# Reading a Nanobody Interface, One Mutation at a Time

The target is an HTH cro/C1-type domain-containing protein, and the binder is a nanobody, a single antibody domain that reaches its partner mainly through three loops, CDR1, CDR2 and CDR3.

Target sequence: MKVINHIKEIREAKGIPQYAMADAVGVSRQTMTAIEKGKYNPSLELSLKIAEYFELPFEEIFYLEGKKK

Starting binder sequence: QVQLVETGGGLVQAGGSLRLSCVASGGTSNILITGWFRQAPGKERDFVAGIQIRSGTTYYQDSVKGRFTISRDNAKNTVYLQMNSLKPEDTAVYYCKALVRDAYNPAILYNVWGRGTLVTVSS

The predicted pose of the binder on its target:
Amino acid sequence: MKVINHIKEIREAKGIPQYAMADAVGVSRQTMTAIEKGKYNPSLELSLKIAEYFELPFEEIFYLEGKKK
Amino acid sequence: QVQLVETGGGLVQAGGSLRLSCVASGGTSNILITGWFRQAPGKERDFVAGIQIRSGTTYYQDSVKGRFTISRDNAKNTVYLQMNSLKPEDTAVYYCKALVRDAYNPAILYNVWGRGTLVTVSS
Repeated sequence: MKVINHIKEIREAKGIPQYAMADAVGVSRQTMTAIEKGKYNPSLELSLKIAEYFELPFEEIFYLEGKKK
Repeated sequence: QVQLVETGGGLVQAGGSLRLSCVASGGTSNILITGWFRQAPGKERDFVAGIQIRSGTTYYQDSVKGRFTISRDNAKNTVYLQMNSLKPEDTAVYYCKALVRDAYNPAILYNVWGRGTLVTVSS
């Protein structure tokens, strides 16, 4: 199973530039780009900050792919 | 498949008001965020305002805050953009966009765009 995130899609739908989000959640632009491309998963703490920043339920941003049930 | 239709564009004098409507059809329960973008001649398409469909949380570009209000009527699958105190620089084609979760694969989000509606603000 793999964690999929919709951070880029949601950020763009809200009109937020990548650099502005990176600053708001406390990561470098390189880190934000890597997370958006799925290169690695954010930490639990960062994932919760992202959900808070977007004001969306965690499960609307992140989910496990490959689970059949 | 989700489809979006914009209405309400037209010609208006500076200082005037218009209300744009974006009516969604087809799979509308899968829409997460609906917003408005605009494209002035020779410019890129820019974000104007957005609304999260379930919560009603709204977002605005700084240049329109206090003048524009986005709202929703979920029973009619419609999102509105009330544009007040219009300026000539607001002249653009206004596009409705929806961020939609795929009905069969929740790993997939995609954008749906309307065809746009022209707003012209004369001085």

Residues are numbered sequentially along each chain, so the nanobody numbers do not follow an antibody numbering scheme. The structures and binding effects discussed here all come from computation; none has been measured in a laboratory.

Look first at the site. On the target, helical residues E9, I10, A13 and K14 offer a mixture of greasy surface and charge. Nearby are H6 and G15 in loops, L56 in another loop, E60 in a helix and Y63 in a strand.

Now the starting binder, as modelled. In CDR1, I33 rests against A13 and K14. In CDR2, Q52 touches L56, R54 forms a salt bridge with E60, and Y59 both touches K14 and hydrogen-bonds with it. In CDR3, L99 covers E9, I10 and A13, the R101 side chain hydrogen-bonds to the backbone of E60, and the backbone of P106 hydrogen-bonds to H6. A107 lies on Y63, and L109 on H6. From the framework, F47 leans on K14 and G15.

Each step below mutates the reference, meaning the best design so far. Try to answer each question before reading on.

## L32→I/T57→K

Q: Is L32→I/T57→K expected to increase the affinity of the binder for the target?

A: Yes, an increase is expected, and both mutations enter the reference. In CDR1, L32 has no steady contact with the target, while I32 grazes L56 and E60. In CDR2, T57 only brushes E55, whereas K57 lies against it and forms a salt bridge. Lysine's positive charge probably suits E55, but the paired mutations cannot be credited separately.

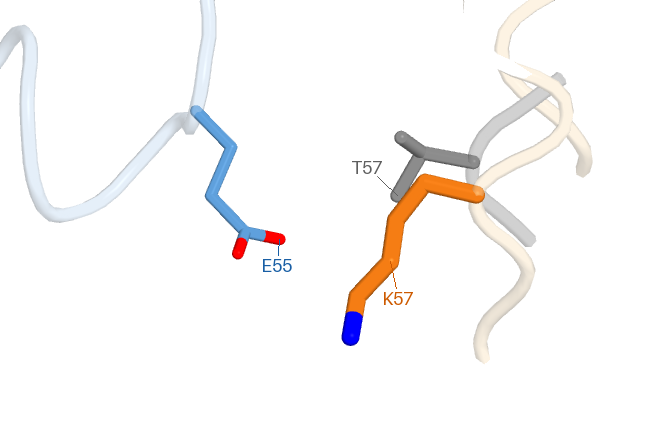
Close-up of T57→K with target residue E55; the old side chain is gray, the new one orange and the target blue. In every panel, a dashed line is a polar contact in that particular model; only those that persist from model to model count as bonds in the text.

## I33→A

Q: Could you be kind and say whether after I33→A the binder attaches to the target better than before?

A: No, it is predicted to attach far less well, so I33 stays. This CDR1 isoleucine rests on A13 and K14 of the target. With alanine there, the model finds no placement it can trust. The likely reason is size: alanine is too small to cover the same surface.

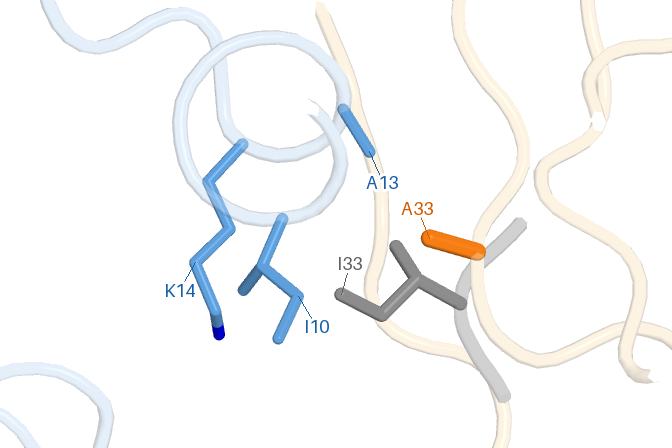
Close-up of I33→A with target residues I10, A13 and K14.

## I32→S

Q: Compare the I32→S variant with the reference: which is predicted to bind the target more tightly?

A: The reference does, so I32 is kept. In CDR1, I32 makes light contact with L56 and E60; S32 keeps only a light touch on E60. Serine is smaller and more polar than isoleucine, which probably makes it a poorer neighbor for the greasy L56.

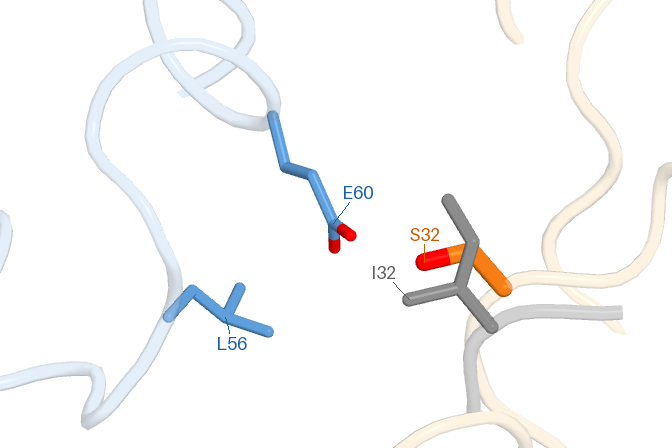
Close-up of I32→S with target residues L56 and E60.

## L99→D

Q: Gain, loss or no change from L99→D?

A: Loss, and a large one by prediction; the reference keeps L99. This CDR3 leucine covers E9, I10 and A13 on the target's helix. With aspartate, the modelled complex loses its dependable arrangement. A charged side chain is probably a poor replacement for a greasy one against I10 and A13.

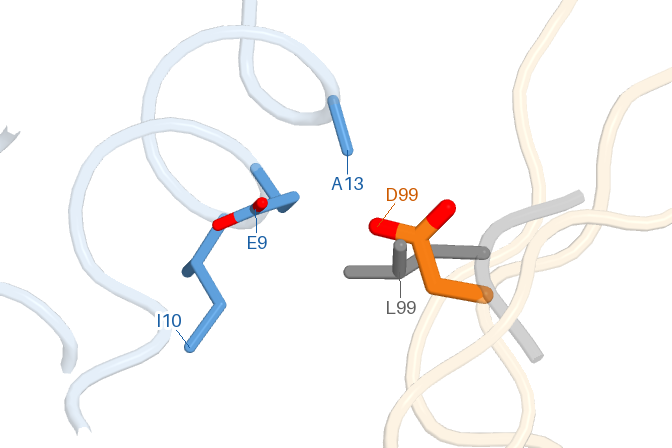
Close-up of L99→D with target residues E9, I10 and A13.

## Q52→W

Q: Is Q52→W expected to increase the affinity of the binder for the target?

A: No; a large decrease is expected, and Q52 remains. In the reference, this CDR2 glutamine hydrogen-bonds with K14, uses its side chain to hydrogen-bond to the backbone of E55, and rests on L56. For W52, the model offers no reliable pose. Tryptophan is much bulkier and lacks glutamine's amide, so it probably cannot replace that set of contacts.

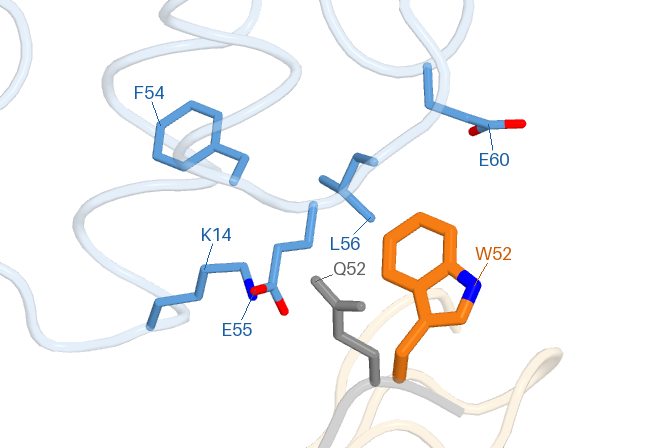
Close-up of Q52→W with target residues K14, F54, E55, L56 and E60.

## L99→R/A107→S

Q: Could you be kind and say whether after L99→R/A107→S the binder attaches to the target better than before?

A: No, the prediction is that it attaches far less well, and neither mutation is carried forward. Both positions are in CDR3. L99 covers E9, I10 and A13, while A107 touches Y63 and its backbone hydrogen-bonds to H6. The variant has no convincing pose in which to trace new contacts. Arginine's charge probably fits poorly beside I10 and A13, but the share owed to A107→S is unknown.

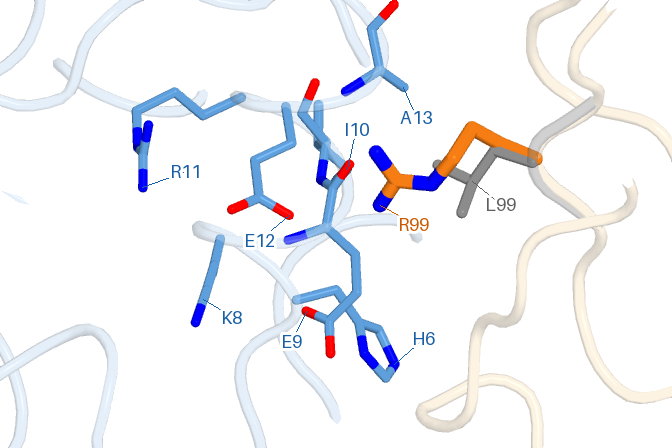
Close-up of L99→R, laid onto the earlier design's pose, with target residues H6, K8, E9, I10, R11, E12 and A13.

## R54→Y

Q: Compare the R54→Y variant with the reference: which is predicted to bind the target more tightly?

A: The reference does, and it retains R54. From CDR2, this arginine forms a salt bridge with E60 of the target. Y54 has only a slight contact with P57 instead. Tyrosine carries no positive charge to pair with E60, which probably accounts for at least part of the loss.

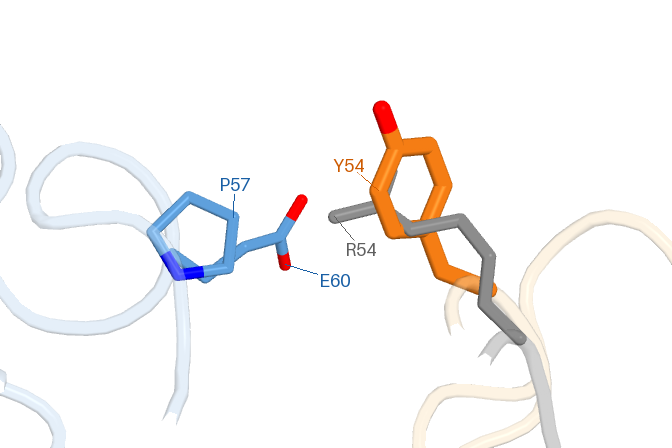
Close-up of R54→Y with target residues P57 and E60.

## L99→H/L109→F

Q: Gain, loss or no change from L99→H/L109→F?

A: Loss, predicted to be large; both leucines stay in the reference. L99 lies over E9, I10 and A13, and L109, also in CDR3, over H6 and E9. After the double mutation, neither new side chain has a position that can be relied on. Histidine is more polar than leucine, perhaps a drawback beside I10 and A13, but this pair cannot show what L109→F does alone.

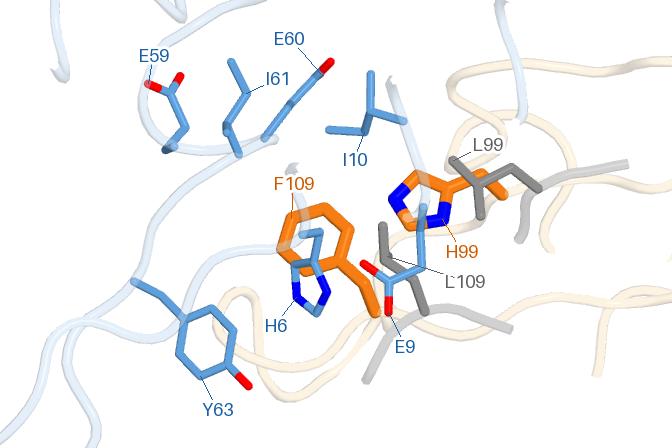
Close-up of L99→H and L109→F with target residues H6, E9, I10, E59, E60, I61 and Y63.

## Y59→I/R101→L

Q: Is Y59→I/R101→L expected to increase the affinity of the binder for the target?

A: No; no clear change is expected, and the reference keeps Y59 and R101. In CDR2, I59 rests on K14 much as Y59 did. In CDR3, R101 lightly touches H6 and E60, while L101 touches only H6. The backbone of P106 gains a hydrogen bond to H6. Largely preserved contacts may explain the even result, though two opposing effects could also cancel.

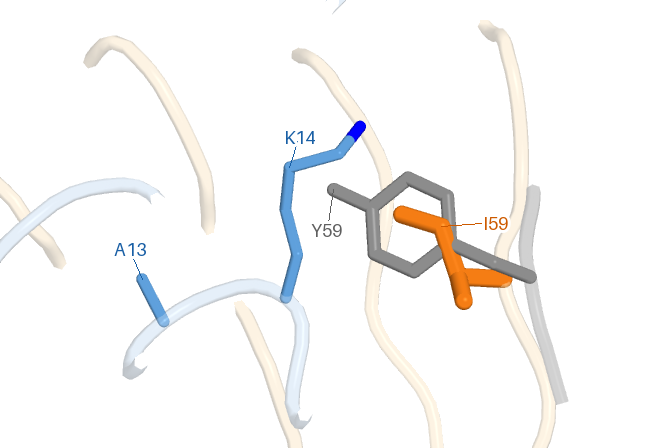
Close-up of Y59→I with target residues A13 and K14.

## L99→V

Q: Could you be kind and say whether after L99→V the binder attaches to the target better than before?

A: No, it is predicted to attach less well, so L99 stays. Valine is greasy like leucine, yet the model still cannot place it confidently against E9, I10 and A13. Since valine is shorter, size probably matters here as well as greasiness.

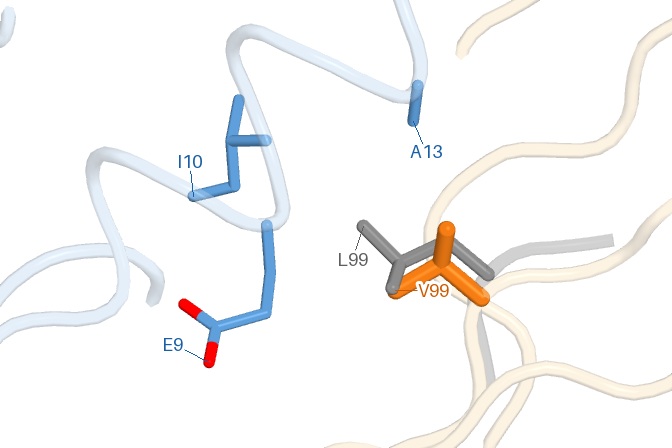
Close-up of L99→V with target residues E9, I10 and A13.

## I32→T/R101→W

Q: Compare the I32→T/R101→W variant with the reference: which is predicted to bind the target more tightly?

A: The reference does, and neither mutation is adopted. T32 loses the light CDR1 contacts with L56 and E60. Meanwhile W101, in CDR3, spreads over H6, E60 and K69, and P106 also reaches K69. More contact does not bring a better prediction here. The smaller, more polar threonine may be part of the cost, but the pair leaves the blame unassigned.

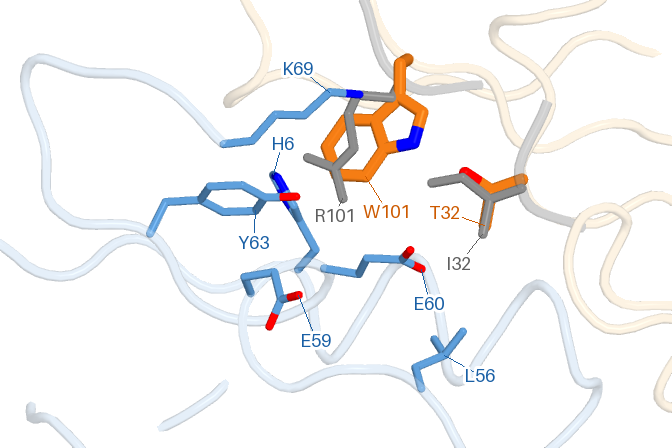
Close-up of R101→W and I32→T with target residues H6, L56, E59, E60, Y63 and K69.

## N105→S

Q: Gain, loss or no change from N105→S?

A: No clear change is predicted, and N105 stays in the reference. Neither the asparagine nor the serine at this CDR3 position makes steady contact with the target. With no direct contact to win or lose, an even result is unsurprising.

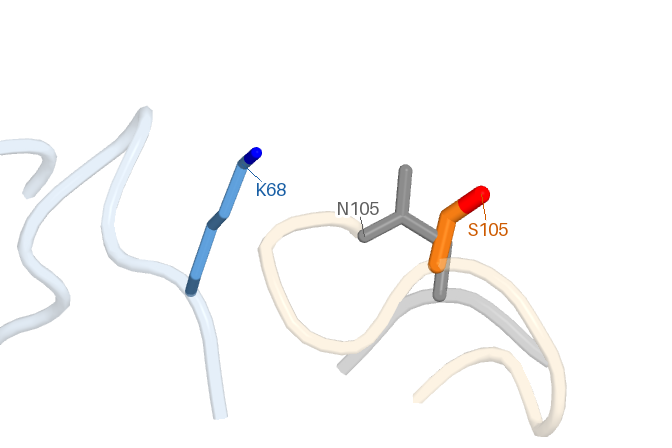
Close-up of N105→S with target residue K68.

## Y59→D

Q: Is Y59→D expected to increase the affinity of the binder for the target?

A: Yes, a large increase is expected, and D59 joins the reference. Y59 touches K14; D59 still does so and adds a salt bridge. Aspartate's negative charge probably suits the positive K14. There are costs elsewhere: R54 loses its salt bridge with E60, K57 loses its own with E55, and K57 now sits near K14, which has the same charge. I32, however, settles more firmly on L56.

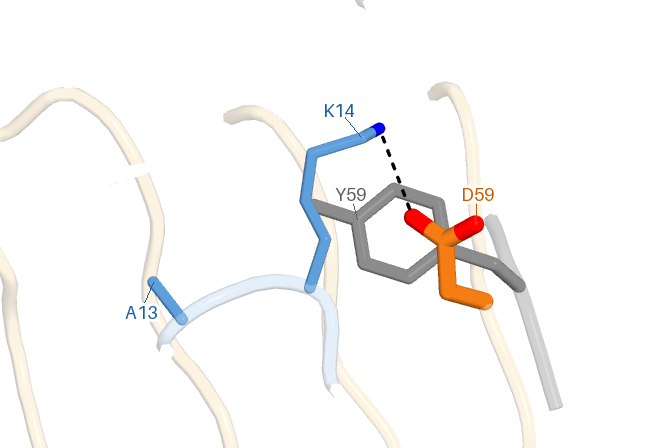
Close-up of Y59→D with target residues A13 and K14.

## D59→Y/L109→R

Q: Could you be kind and say whether after D59→Y/L109→R the binder attaches to the target better than before?

A: No, it is predicted to attach less well, so D59 and L109 remain. Y59 touches K14 but gives up the salt bridge. R109 reaches H6 and E9 and forms a new salt bridge with E60, whereas L109 touches only H6. F37 also gains contact with G15, and the K97 side chain hydrogen-bonds to the backbone of E12, but I32 loses L56. Losing the negative charge beside K14 probably hurts; the effect of R109 alone stays open.

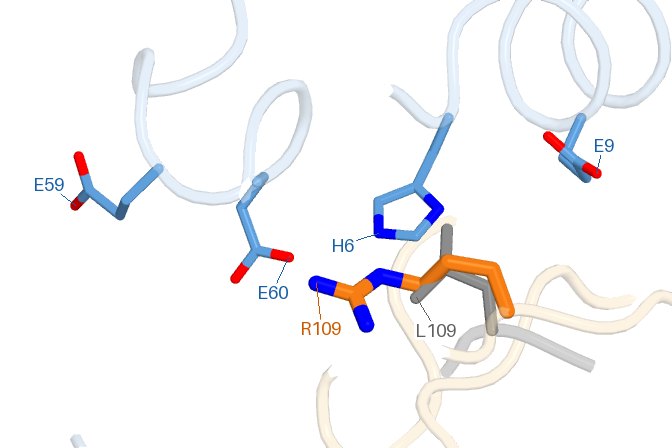
Close-up of L109→R with target residues H6, E9, E59 and E60.

## Q52→M/R101→V

Q: Compare the Q52→M/R101→V variant with the reference: which is predicted to bind the target more tightly?

A: The reference does, by a large margin, and it keeps both residues. Q52 hydrogen-bonds with K14 and to the backbone of E55 while resting on L56. R101 touches E60 and hydrogen-bonds through its side chain to that residue's backbone. The variant gives no trustworthy pose. Methionine lacks glutamine's hydrogen-bonding amide, a plausible cause, although R101→V may contribute.

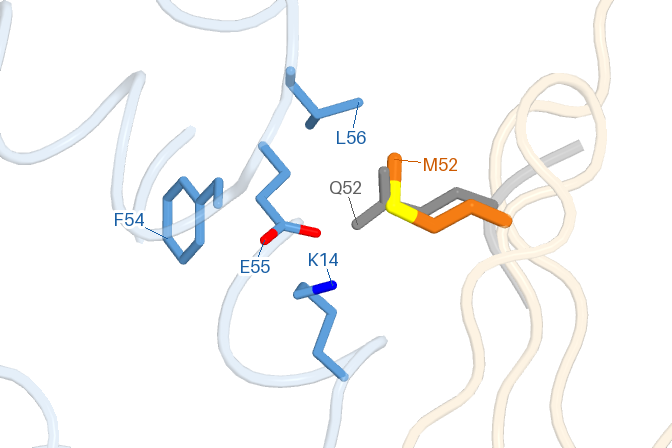
Close-up of Q52→M with target residues K14, F54, E55 and L56.

## L109→Y

Q: Gain, loss or no change from L109→Y?

A: Gain, by prediction, and Y109 enters the reference. L109 rests on H6; Y109 does too, and its side chain also hydrogen-bonds to the backbone of E60. Tyrosine's polar hydroxyl, absent from leucine, probably helps. Elsewhere, the salt bridge between R54 and E60 returns, and the backbone of P106 hydrogen-bonds to H6.

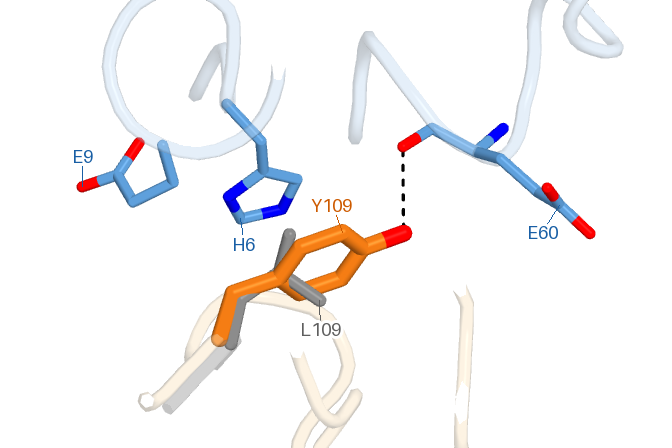
Close-up of L109→Y with target residues H6, E9 and E60.

## Y109→H

Q: Is Y109→H expected to increase the affinity of the binder for the target?

A: No; a decrease is expected, and Y109 stays. H109 still touches H6 and hydrogen-bonds through its side chain to the backbone of E60, so its own contacts do not explain the result. R54 loses its salt bridge with E60, which may matter. Yet Y59→D improved the prediction despite the same loss, so the cause remains uncertain.

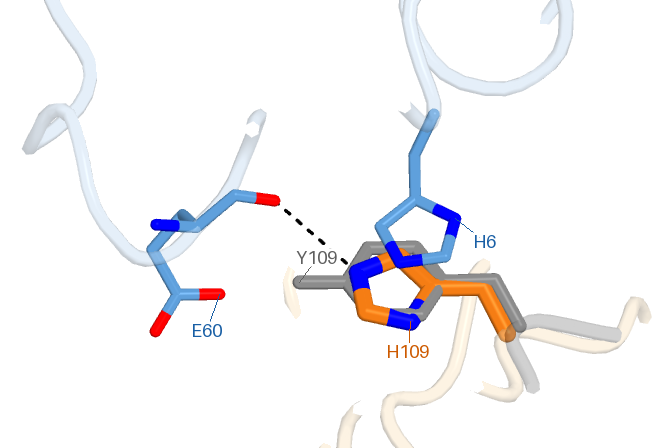
Close-up of Y109→H with target residues H6 and E60.

## The final design

The last reference is the overall best, and it is predicted to bind far better than the starting design. It differs from the start by four mutations: L32→I, T57→K, Y59→D and L109→Y.

Final binder sequence: QVQLVETGGGLVQAGGSLRLSCVASGGTSNIIITGWFRQAPGKERDFVAGIQIRSGKTDYQDSVKGRFTISRDNAKNTVYLQMNSLKPEDTAVYYCKALVRDAYNPAIYYNVWGRGTLVTVSS

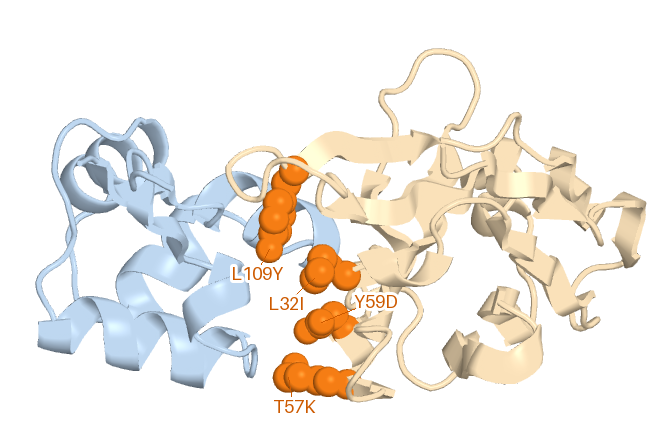
The whole final complex, with the target in pale blue, the binder in pale orange and the side chains that differ from the start shown as orange spheres.

## What this target wants from a binder

The predictions favor a greasy core with well-chosen polar and charged contacts around it. At position 99, keep leucine over E9, I10 and A13. Valine and aspartate each lose on their own, and arginine and histidine lose in pairs. At position 33, isoleucine is favored over the much smaller alanine. At position 32, isoleucine is preferred to serine; threonine also appears in a losing variant, though alongside another mutation.

Around that core, match the chemistry. Position 52 favors glutamine, which can hydrogen-bond with K14 and to the backbone of E55 while resting on L56. Tryptophan fails there alone, and methionine fails in a pair. Position 59 favors a negative charge facing K14, the clearest single gain. Position 54 favors arginine over tyrosine, although its salt bridge with E60 comes and goes between models. Position 109 favors tyrosine, above both leucine and histidine. Lysine at position 57 arrived with L32→I, so its own value is unproven, and in the final model it sits close to the like-charged K14.

Some positions teach less. N105 tolerates serine, with no steady contact either way. R101 was changed only alongside other mutations, so its importance stays open, as does that of A107.

What should a designer avoid? The predictions argue against shrinking I33 or L99, putting a charge at position 99, or giving up glutamine at position 52. They also warn against simply counting contacts: variants that gained new ones elsewhere could still be predicted to bind less well.